Mutating a minibinder against a Planctomycetia PPM-type phosphatase

Target, a PPM-type phosphatase domain-containing protein: MTSFETAHVVEAYRERCEDRIEVITDGDRTLIVVADGAGGTGDGHIAAETVIRETRANYAAIDNSTAWSQFLSQLDLRIHGGETTAVIVDLHPDRILGASVGDSCAWVIDGSNITDLTRTQTCKPLLGSQAAKPAPFWHGRLSGVLLVGSDGFFDYAKREKITPLIGRTDFFALPRACLDLVRLPSGDLWDDTAIVACRIRRTAASRKRYSI

Starting binder: SFIDRLAASADFRRFLRRLLDRGTDVPARYRPGSITVTVSVRRDSNGRRAVRVRYREGGYYYREDFEFVGGSLYYTSHSEARASRADSSFLDD

Backbone model:
Amino acid sequence: MTSFETAHVVEAYRERCEDRIEVITDGDRTLIVVADGAGGTGDGHIAAETVIRETRANYAAIDNSTAWSQFLSQLDLRIHGGETTAVIVDLHPDRILGASVGDSCAWVIDGSNITDLTRTQTCKPLLGSQAAKPAPFWHGRLSGVLLVGSDGFFDYAKREKITPLIGRTDFFALPRACLDLVRLPSGDLWDDTAIVACRIRRTAASRKRYSI
Amino acid sequence: SFIDRLAASADFRRFLRRLLDRGTDVPARYRPGSITVTVSVRRDSNGRRAVRVRYREGGYYYREDFEFVGGSLYYTSHSEARASRADSSFLDD
Repeated sequence: MTSFETAHVVEAYRERCEDRIEVITDGDRTLIVVADGAGGTGDGHIAAETVIRETRANYAAIDNSTAWSQFLSQLDLRIHGGETTAVIVDLHPDRILGASVGDSCAWVIDGSNITDLTRTQTCKPLLGSQAAKPAPFWHGRLSGVLLVGSDGFFDYAKREKITPLIGRTDFFALPRACLDLVRLPSGDLWDDTAIVACRIRRTAASRKRYSI
Repeated sequence: SFIDRLAASADFRRFLRRLLDRGTDVPARYRPGSITVTVSVRRDSNGRRAVRVRYREGGYYYREDFEFVGGSLYYTSHSEARASRADSSFLDD
């Protein structure tokens, strides 16, 4: 049985998006990975995909945030030809583990209270520079909503608009509602945008269900 | 929404019931009109069944995940991506 509910949206600024999201559910554990591919070379998508692929292959052996930061440091040495941010949020029923590098973010939002899990991250150098400095993070049991995303969201969304939106929006529609906060009047985005929302699974009585 | 209407359809519920009874992990296609829906069923490590529904609508790719418990689907995850030729892997699995 999964302990978490998730929702996400990915939308490109142009035709091709270099943002990558992966949500991995394994028993009571849920991992959320956001990688924002970067660089003028056009290889940012390859770097971001490497983060996703290697996390999927290796997460089972990783059980603490220091190990997550070491994992990202090793990926940095292996990524060539492109660069990427990474945020890995490793959700357990009783705690949150993870690590990050770059300017992609992870926020725990409970009512009006925002805790930035990524507040100590080093924005540069990125993964693929061979000089990245990933930062581990820790948090207790998830309370409220976790938002994880690329800078296409966090650089352009106003905090005072995000917190009320959570309270008035169906959870599974929340990432799209968040995306619309940063959409220009023309319908365009500022940048590639990836947004993941996560919450603890509701009781059976309050869960969205369909009888079969 | 499309998923709400799909889940309420007697024809779809009959299709899904047959799929759940087979126990295969091979995705099955279902066409309730102009939209093709791909449905797959997996068992988690605890033997519980997870159902994934994938479809395209209005230039977006959708992936809806449920767990199947006691004759009901409980909504677990909603994913959407802007359609592009590079994003076809979003529909895999």

The binder's fifth strand pairs with two stretches of target backbone, Thr6 to Val10 and Lys208 to Tyr210. Its helices cover the target's Tyr210 and Ile212, while target Phe172, Arg176 and Arg207 flank the paired strands.

All structures and outcomes here are computed, with each change judged by how a prediction rates the interface rather than by experiment. Every round mutates the baseline, the best binder so far.

1. What do Ala7Phe, Ser72Val and Glu80Met do to the starting binder? Result: Predicted affinity rises, and all three enter the baseline. Phe7, in the first helix, reaches target Ile212 as well as Tyr210. In the fifth strand, Val72 trades a hydrogen bond with target Arg209 for nonpolar contact, and Met80 stays against target Arg176 without the salt bridge. Burying more nonpolar surface may explain the gain, though no mutation is tested alone.

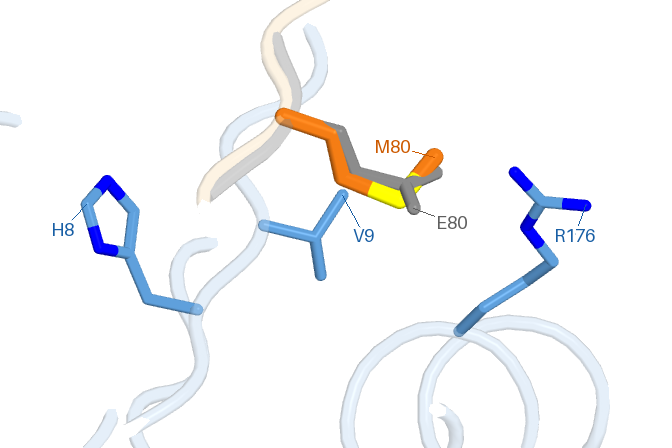
Glu80Met beside target His8, Val9 and Arg176, with old side chains gray, new ones orange and target residues blue. Dashes in these pictures mark polar contacts in a single prediction; the discussion ignores those that don't recur across predictions.

2. How does the binder fare with Ile3Leu, Phe7Met, Tyr62Arg and Val72Gly? Result: It ranks lower. Met7 misses target Ile212, Leu3 only grazes target Tyr210, and Arg62 loses the hydrogen bond to target Arg176. Gly72 has no side chain to lay against target Arg209. Thinner packing is a plausible cause.

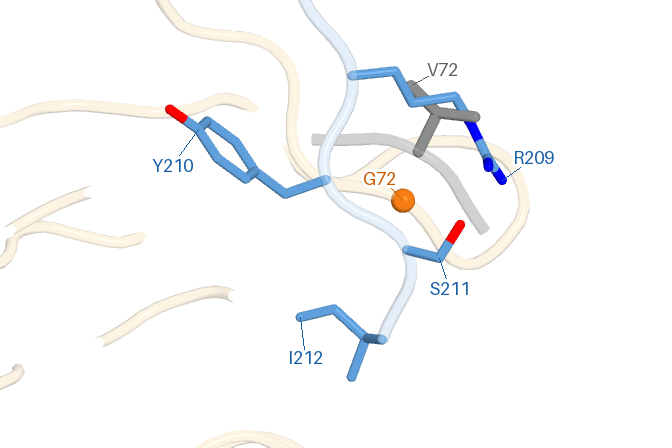
Val72Gly near target Arg209 through Ile212.

3. What follows from Asp4Ser, Val72Glu, Ser77Asp and Arg85Tyr? Result: Predicted affinity falls sharply. Ser4 and Asp77 keep their hydrogen bonds to target Tyr210 and Thr6, and the loop's Tyr85 shifts from target Glu15 to Cys17. Glu72 leaves target Arg209 to bond with Ser211. The new carboxylates may be costly to shield from water, but the contacts leave the size of the drop unexplained.

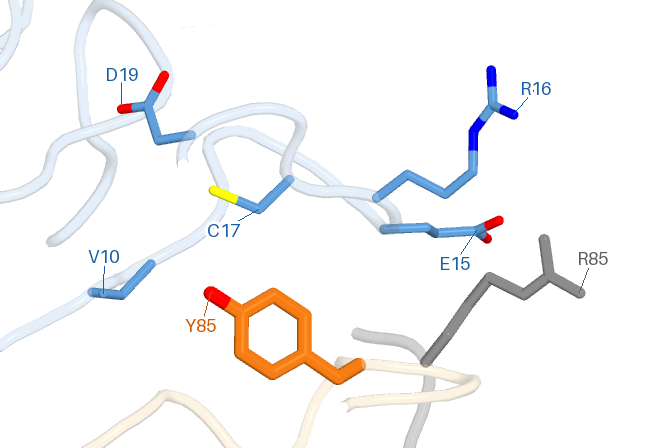
Arg85Tyr near target Val10, Glu15 and Cys17.

4. Where do Phe7Met, Arg17Gln, Arg48Tyr and Tyr74Ile lead? Result: The variant ranks far lower. Met7 and Gln17 loosen the helices' hold on target Ile212, while Tyr48 still meets target Met1. The fifth strand's Tyr74 spans target Ala204, Arg207 and Arg209, but the shorter Ile74 reaches only Arg207. Binder Glu67 also loses its salt bridge to that arginine.

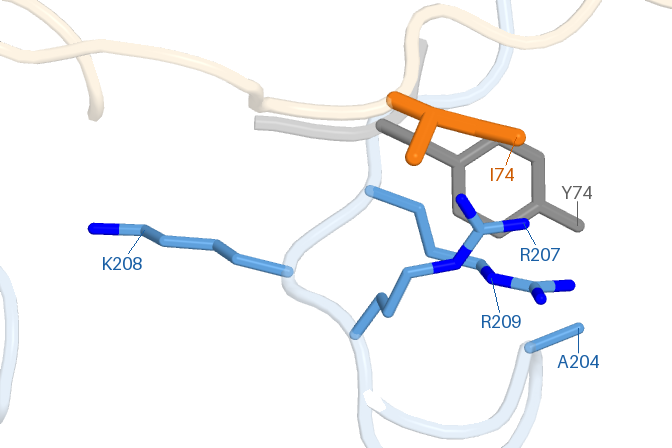
Tyr74Ile beside target Ala204, Arg207 and Arg209.

5. What happens with Arg48Gln, Tyr60Arg, Glu67Ala and Leu73Ile? Result: They are expected to hurt badly, and the binder can no longer be placed reliably. In the baseline, the fourth strand's Tyr60 bonds to target Glu11 and Arg183, and Glu67 to target Arg207 and the Thr2 backbone. Leu73 pairs with target Tyr210. Disturbing several anchors together may be too much.

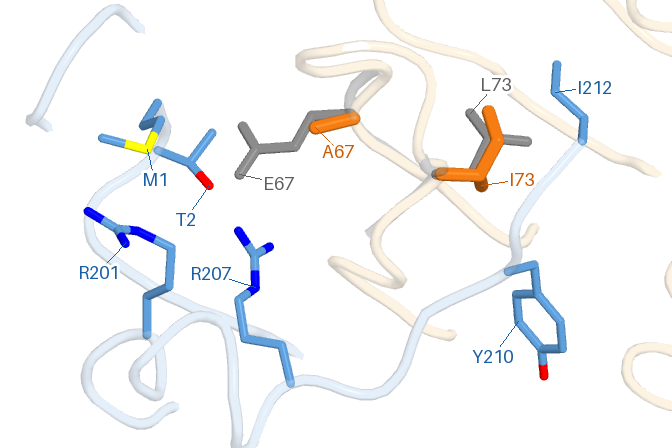
Leu73Ile and Glu67Ala overlaid on the baseline pose, near target Thr2, Arg207 and Tyr210.

6. What is the effect of Phe7Val, Glu67Trp and Phe90Leu? Result: These are expected to reduce affinity greatly. Val7 falls short of target Ile212. Trp67 still touches target Met1 but gives up the Thr2 hydrogen bond and Arg207 salt bridge. The loop's Leu90 finds target Val10 and Arg20, apparently too little to compensate.

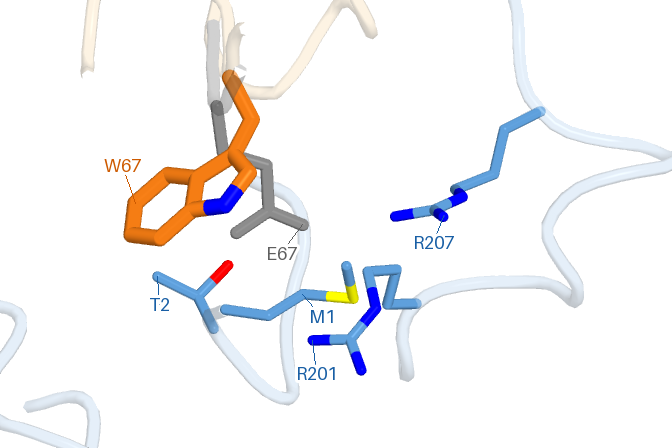
Glu67Trp among target Met1, Thr2, Arg201 and Arg207.

7. How do Ser45Glu, Tyr62Gly, Glu67Ala and Leu73Trp compare? Result: The design ranks far lower, with no dependable binding arrangement, so any explanation is tentative. Ala67 cannot form a salt bridge, and Glu45 puts an acid where serine bonded to target Asp26. Gly62 may weaken the fourth strand, and Trp73 may crowd the pairing with target Tyr210.

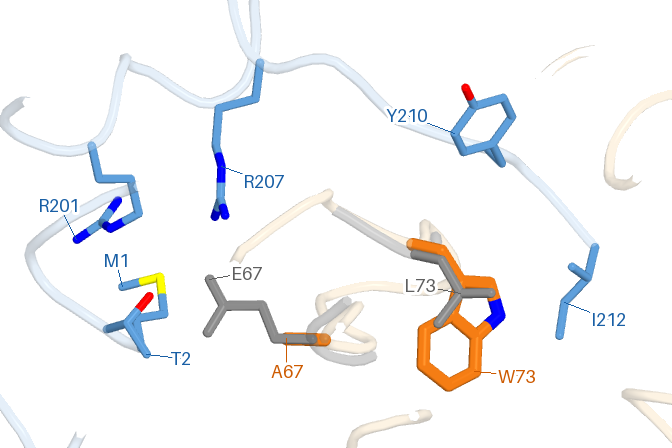
Leu73Trp and Glu67Ala overlaid on the baseline pose, near target Arg207, Tyr210 and Ile212.

8. What comes of Arg48Leu, Tyr62Phe and Ala83Ile? Result: Predicted affinity holds about level, so the baseline stays. Leu48 draws back from target Met1, and Phe62 lacks the hydroxyl that bonded to target Arg176. The loop's Ile83 gains target Val10, Glu11, Ala12 and Cys17. Either these contacts matter little or the gains and losses cancel.

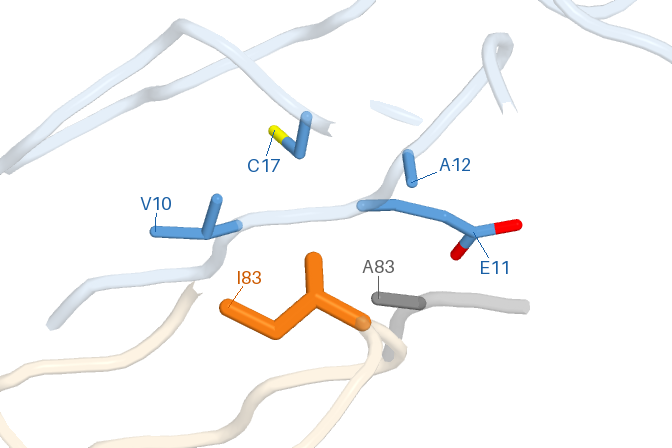
Ala83Ile beside target Val10, Glu11, Ala12 and Cys17.

9. What about Asn46Gln, Arg48Tyr, Tyr74Phe and Ala81Gln? Result: The ranking hardly moves. Gln46 bonds to the backbone of target Met1, Tyr48 stays against that residue, and Gln81 meets target Val10. Phe74 loses target Ala204 but, unlike isoleucine, covers both Arg207 and Arg209. The ring, a good partner for arginine, seems more important than the hydroxyl.

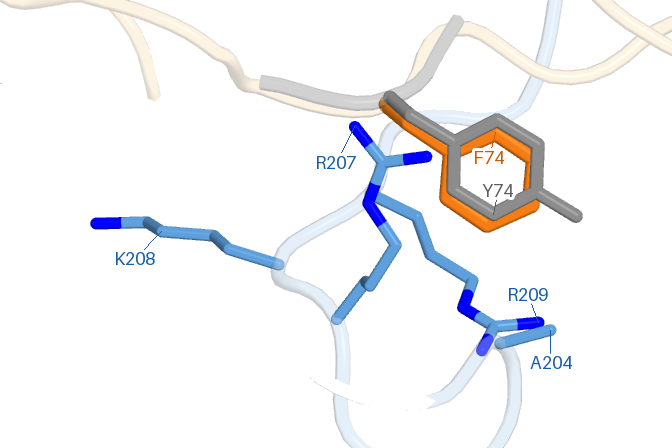
Tyr74Phe beside target Ala204, Arg207 and Arg209.

10. How does the interface respond to Leu20Met, Asn46Glu, Glu67Met and Phe90Tyr? Result: Predicted affinity falls steeply. Met20 gains contact with target Ile212, Tyr90 bonds to target His8, and Glu46 stays marginal. Uncharged Met67 merely brushes target Thr2, so losing the Arg207 salt bridge is again a likely cause.

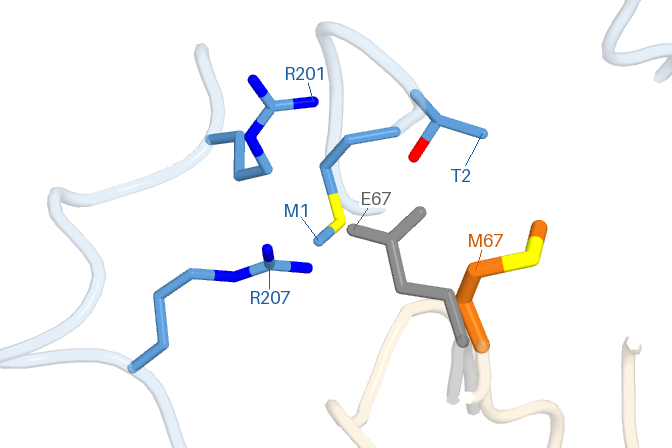
Glu67Met near target Met1, Thr2 and Arg207.

11. What do Ile3His, Glu67Asp, Val72Ile and Ala83Val bring? Result: Little change in affinity is expected. Asp67 retains glutamate's contacts, including the salt bridge, suggesting that charge matters more than length. Ile72 rests on target Arg209 as valine does. His3 bonds to target Tyr210 and Val83 adds contacts around target Val10, while binder Phe7 slips off target Ile212.

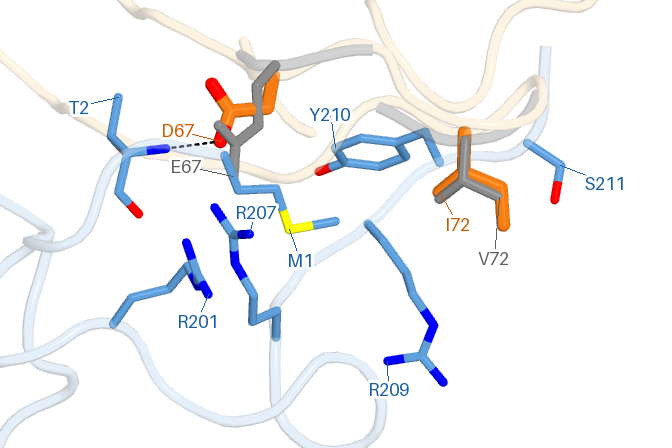
Glu67Asp and Val72Ile near target Thr2, Arg207 and Arg209.

12. Where do Phe68Tyr, His78Leu, Met80Glu and Ser84Pro leave the design? Result: It ranks about the same. Tyr68 keeps target Ile212, Leu78 keeps target Phe172, and Pro84 makes no lasting contact. Glu80 restores the salt bridge to target Arg176 with no net change, so either residue seems workable there.

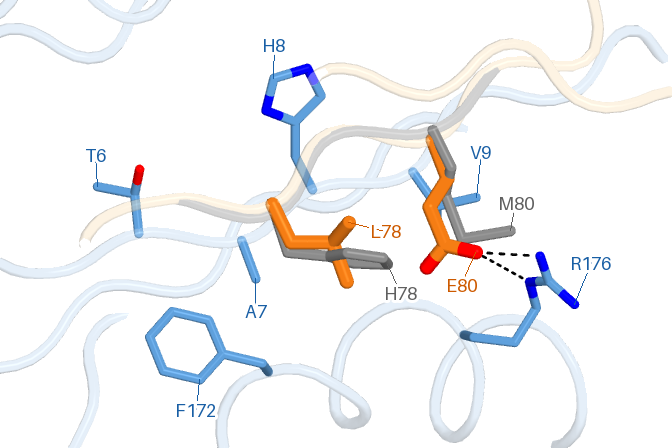
Met80Glu and His78Leu near target Val9, Phe172 and Arg176.

13. What happens under Arg17His, Asn46Phe and Thr76Val? Result: They are expected to hurt. His17 keeps its hold on target Ile212, Phe46 remains peripheral, and Val76 still pairs with target Thr6. The cost may be indirect, since binder Glu67 switches from target Arg207 to Arg201 and binder Tyr62 loses its bond to target Arg176.

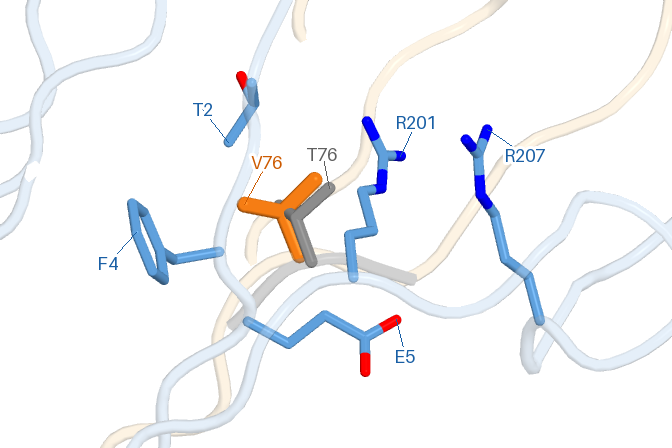
Thr76Val near target Thr2, Phe4, Glu5 and Arg207.

14. How do Asn46Arg, Tyr75Leu, His78Leu and Ser79Ala play out? Result: They are expected to enhance affinity, and all four join the baseline. Leu75 and Leu78 keep the strand pairing and offer purely nonpolar side chains to target Phe172, and Leu75 adds a backbone hydrogen bond to target Arg207. Ala79 touches target His8 without serine's hydrogen bond, while Arg46 only skims target Asp28. A better fit around Phe172 is plausible, although Leu78 brought no evident gain in round 12.

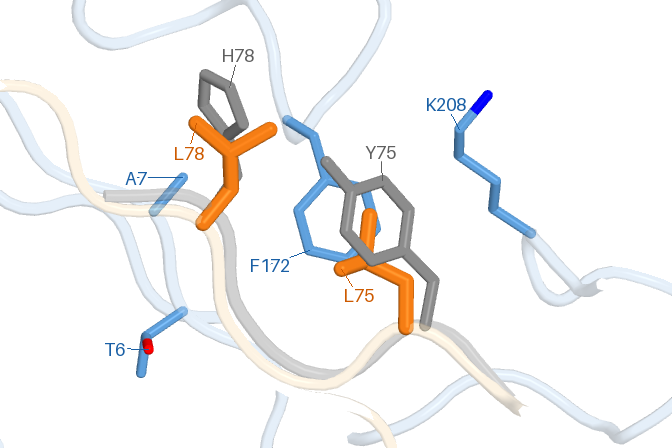
Tyr75Leu and His78Leu beside target Thr6, Phe172 and Lys208.

15. What do Ser45Arg, Tyr60Trp and Ser88Arg change? Result: Predicted affinity is essentially unchanged. Arg45 forms a salt bridge with target Asp26, and Arg88 finds no stable partner. Trp60 lies against target Val9 and Arg176 but gives up hydrogen bonds to target Glu11 and Arg183, perhaps an even trade.

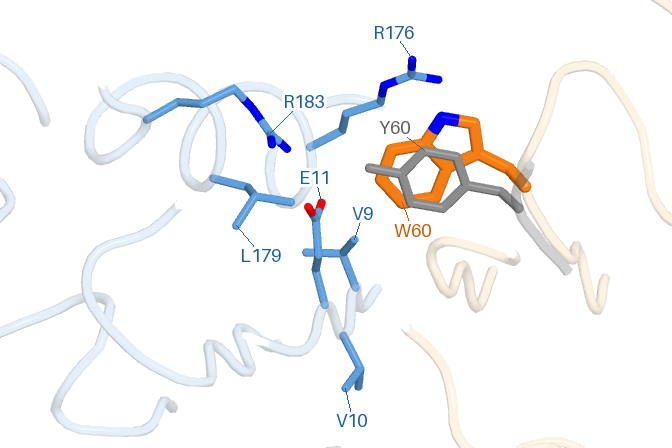
Tyr60Trp near target Val9, Glu11, Arg176 and Arg183.

16. What is the outcome of Leu20Met, Leu78Lys and Arg85Tyr? Result: The variant ranks level with the baseline. Lys78 preserves the strand pairing and still meets target Phe172, probably through its hydrocarbon stem. Met20 scarcely reaches target Ile212. Tyr85 gains target Val10, Cys17, Asp19 and Arg20 without net benefit.

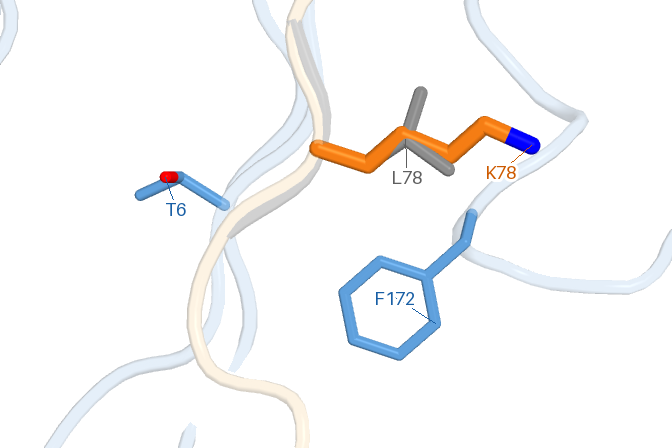
Leu78Lys beside target Thr6 and Phe172.

17. How do Arg13Thr, Arg17Thr, Tyr74Trp and Leu75Met fare? Result: They are expected neither to help nor to hurt much. Thr13 keeps target Ile212, while Thr17 largely lets go. Trp74 preserves tyrosine's contacts, again suggesting that an aromatic ring suffices. Met75 holds target Phe172 and Lys208 but loses the bond to Arg207.

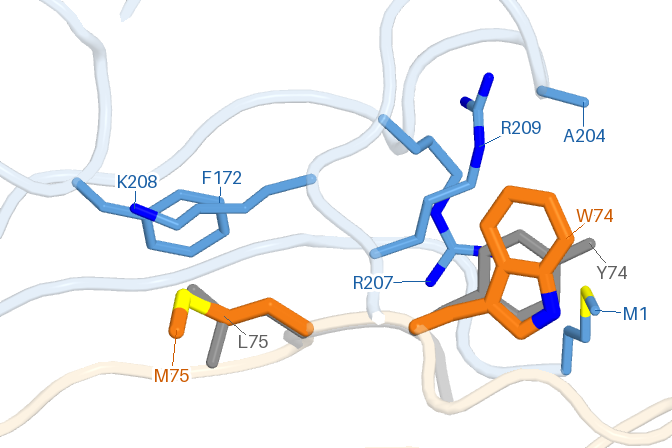
Tyr74Trp and Leu75Met near target Phe172, Arg207 and Arg209.

The best design comes from round 14 and carries Ala7Phe, Asn46Arg, Ser72Val, Tyr75Leu, His78Leu, Ser79Ala and Glu80Met. It ranks higher than the start, and its interface is predicted with confidence.

Final binder: SFIDRLFASADFRRFLRRLLDRGTDVPARYRPGSITVTVSVRRDSRGRRAVRVRYREGGYYYREDFEFVGGVLYLTSLAMARASRADSSFLDD

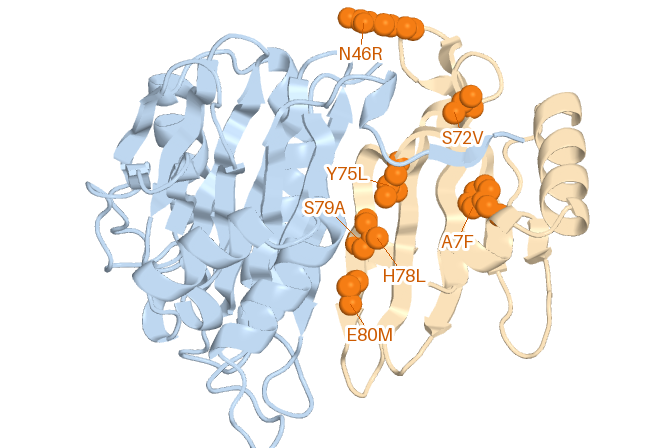
The final complex, with the target pale blue, the binder pale orange and the changed side chains as orange spheres.

What does this target want? Because the mutations come in groups, the lessons are inferences. The predictions favor a binder strand paired with both target segments, flanked by an acid, Glu or Asp, at position 67 facing target Arg207. They favor an aromatic ring at binder position 74 across target Arg207 and Arg209, Val or Ile at 72 against Arg209, and Phe at 7 over target Tyr210 and Ile212. Binder positions 75 and 78 need side chains that can lie against target Phe172, with leucine at both in the best design and some freedom to vary.

The predictions argue against removing the charge at 67, shrinking 7, or placing Gly or Glu at 72 or Ile at 74. Leu73 is safest left alone, though it was only replaced together with Glu67. Extra contacts from binder loop positions 45, 83 and 85 bring no clear predicted gain.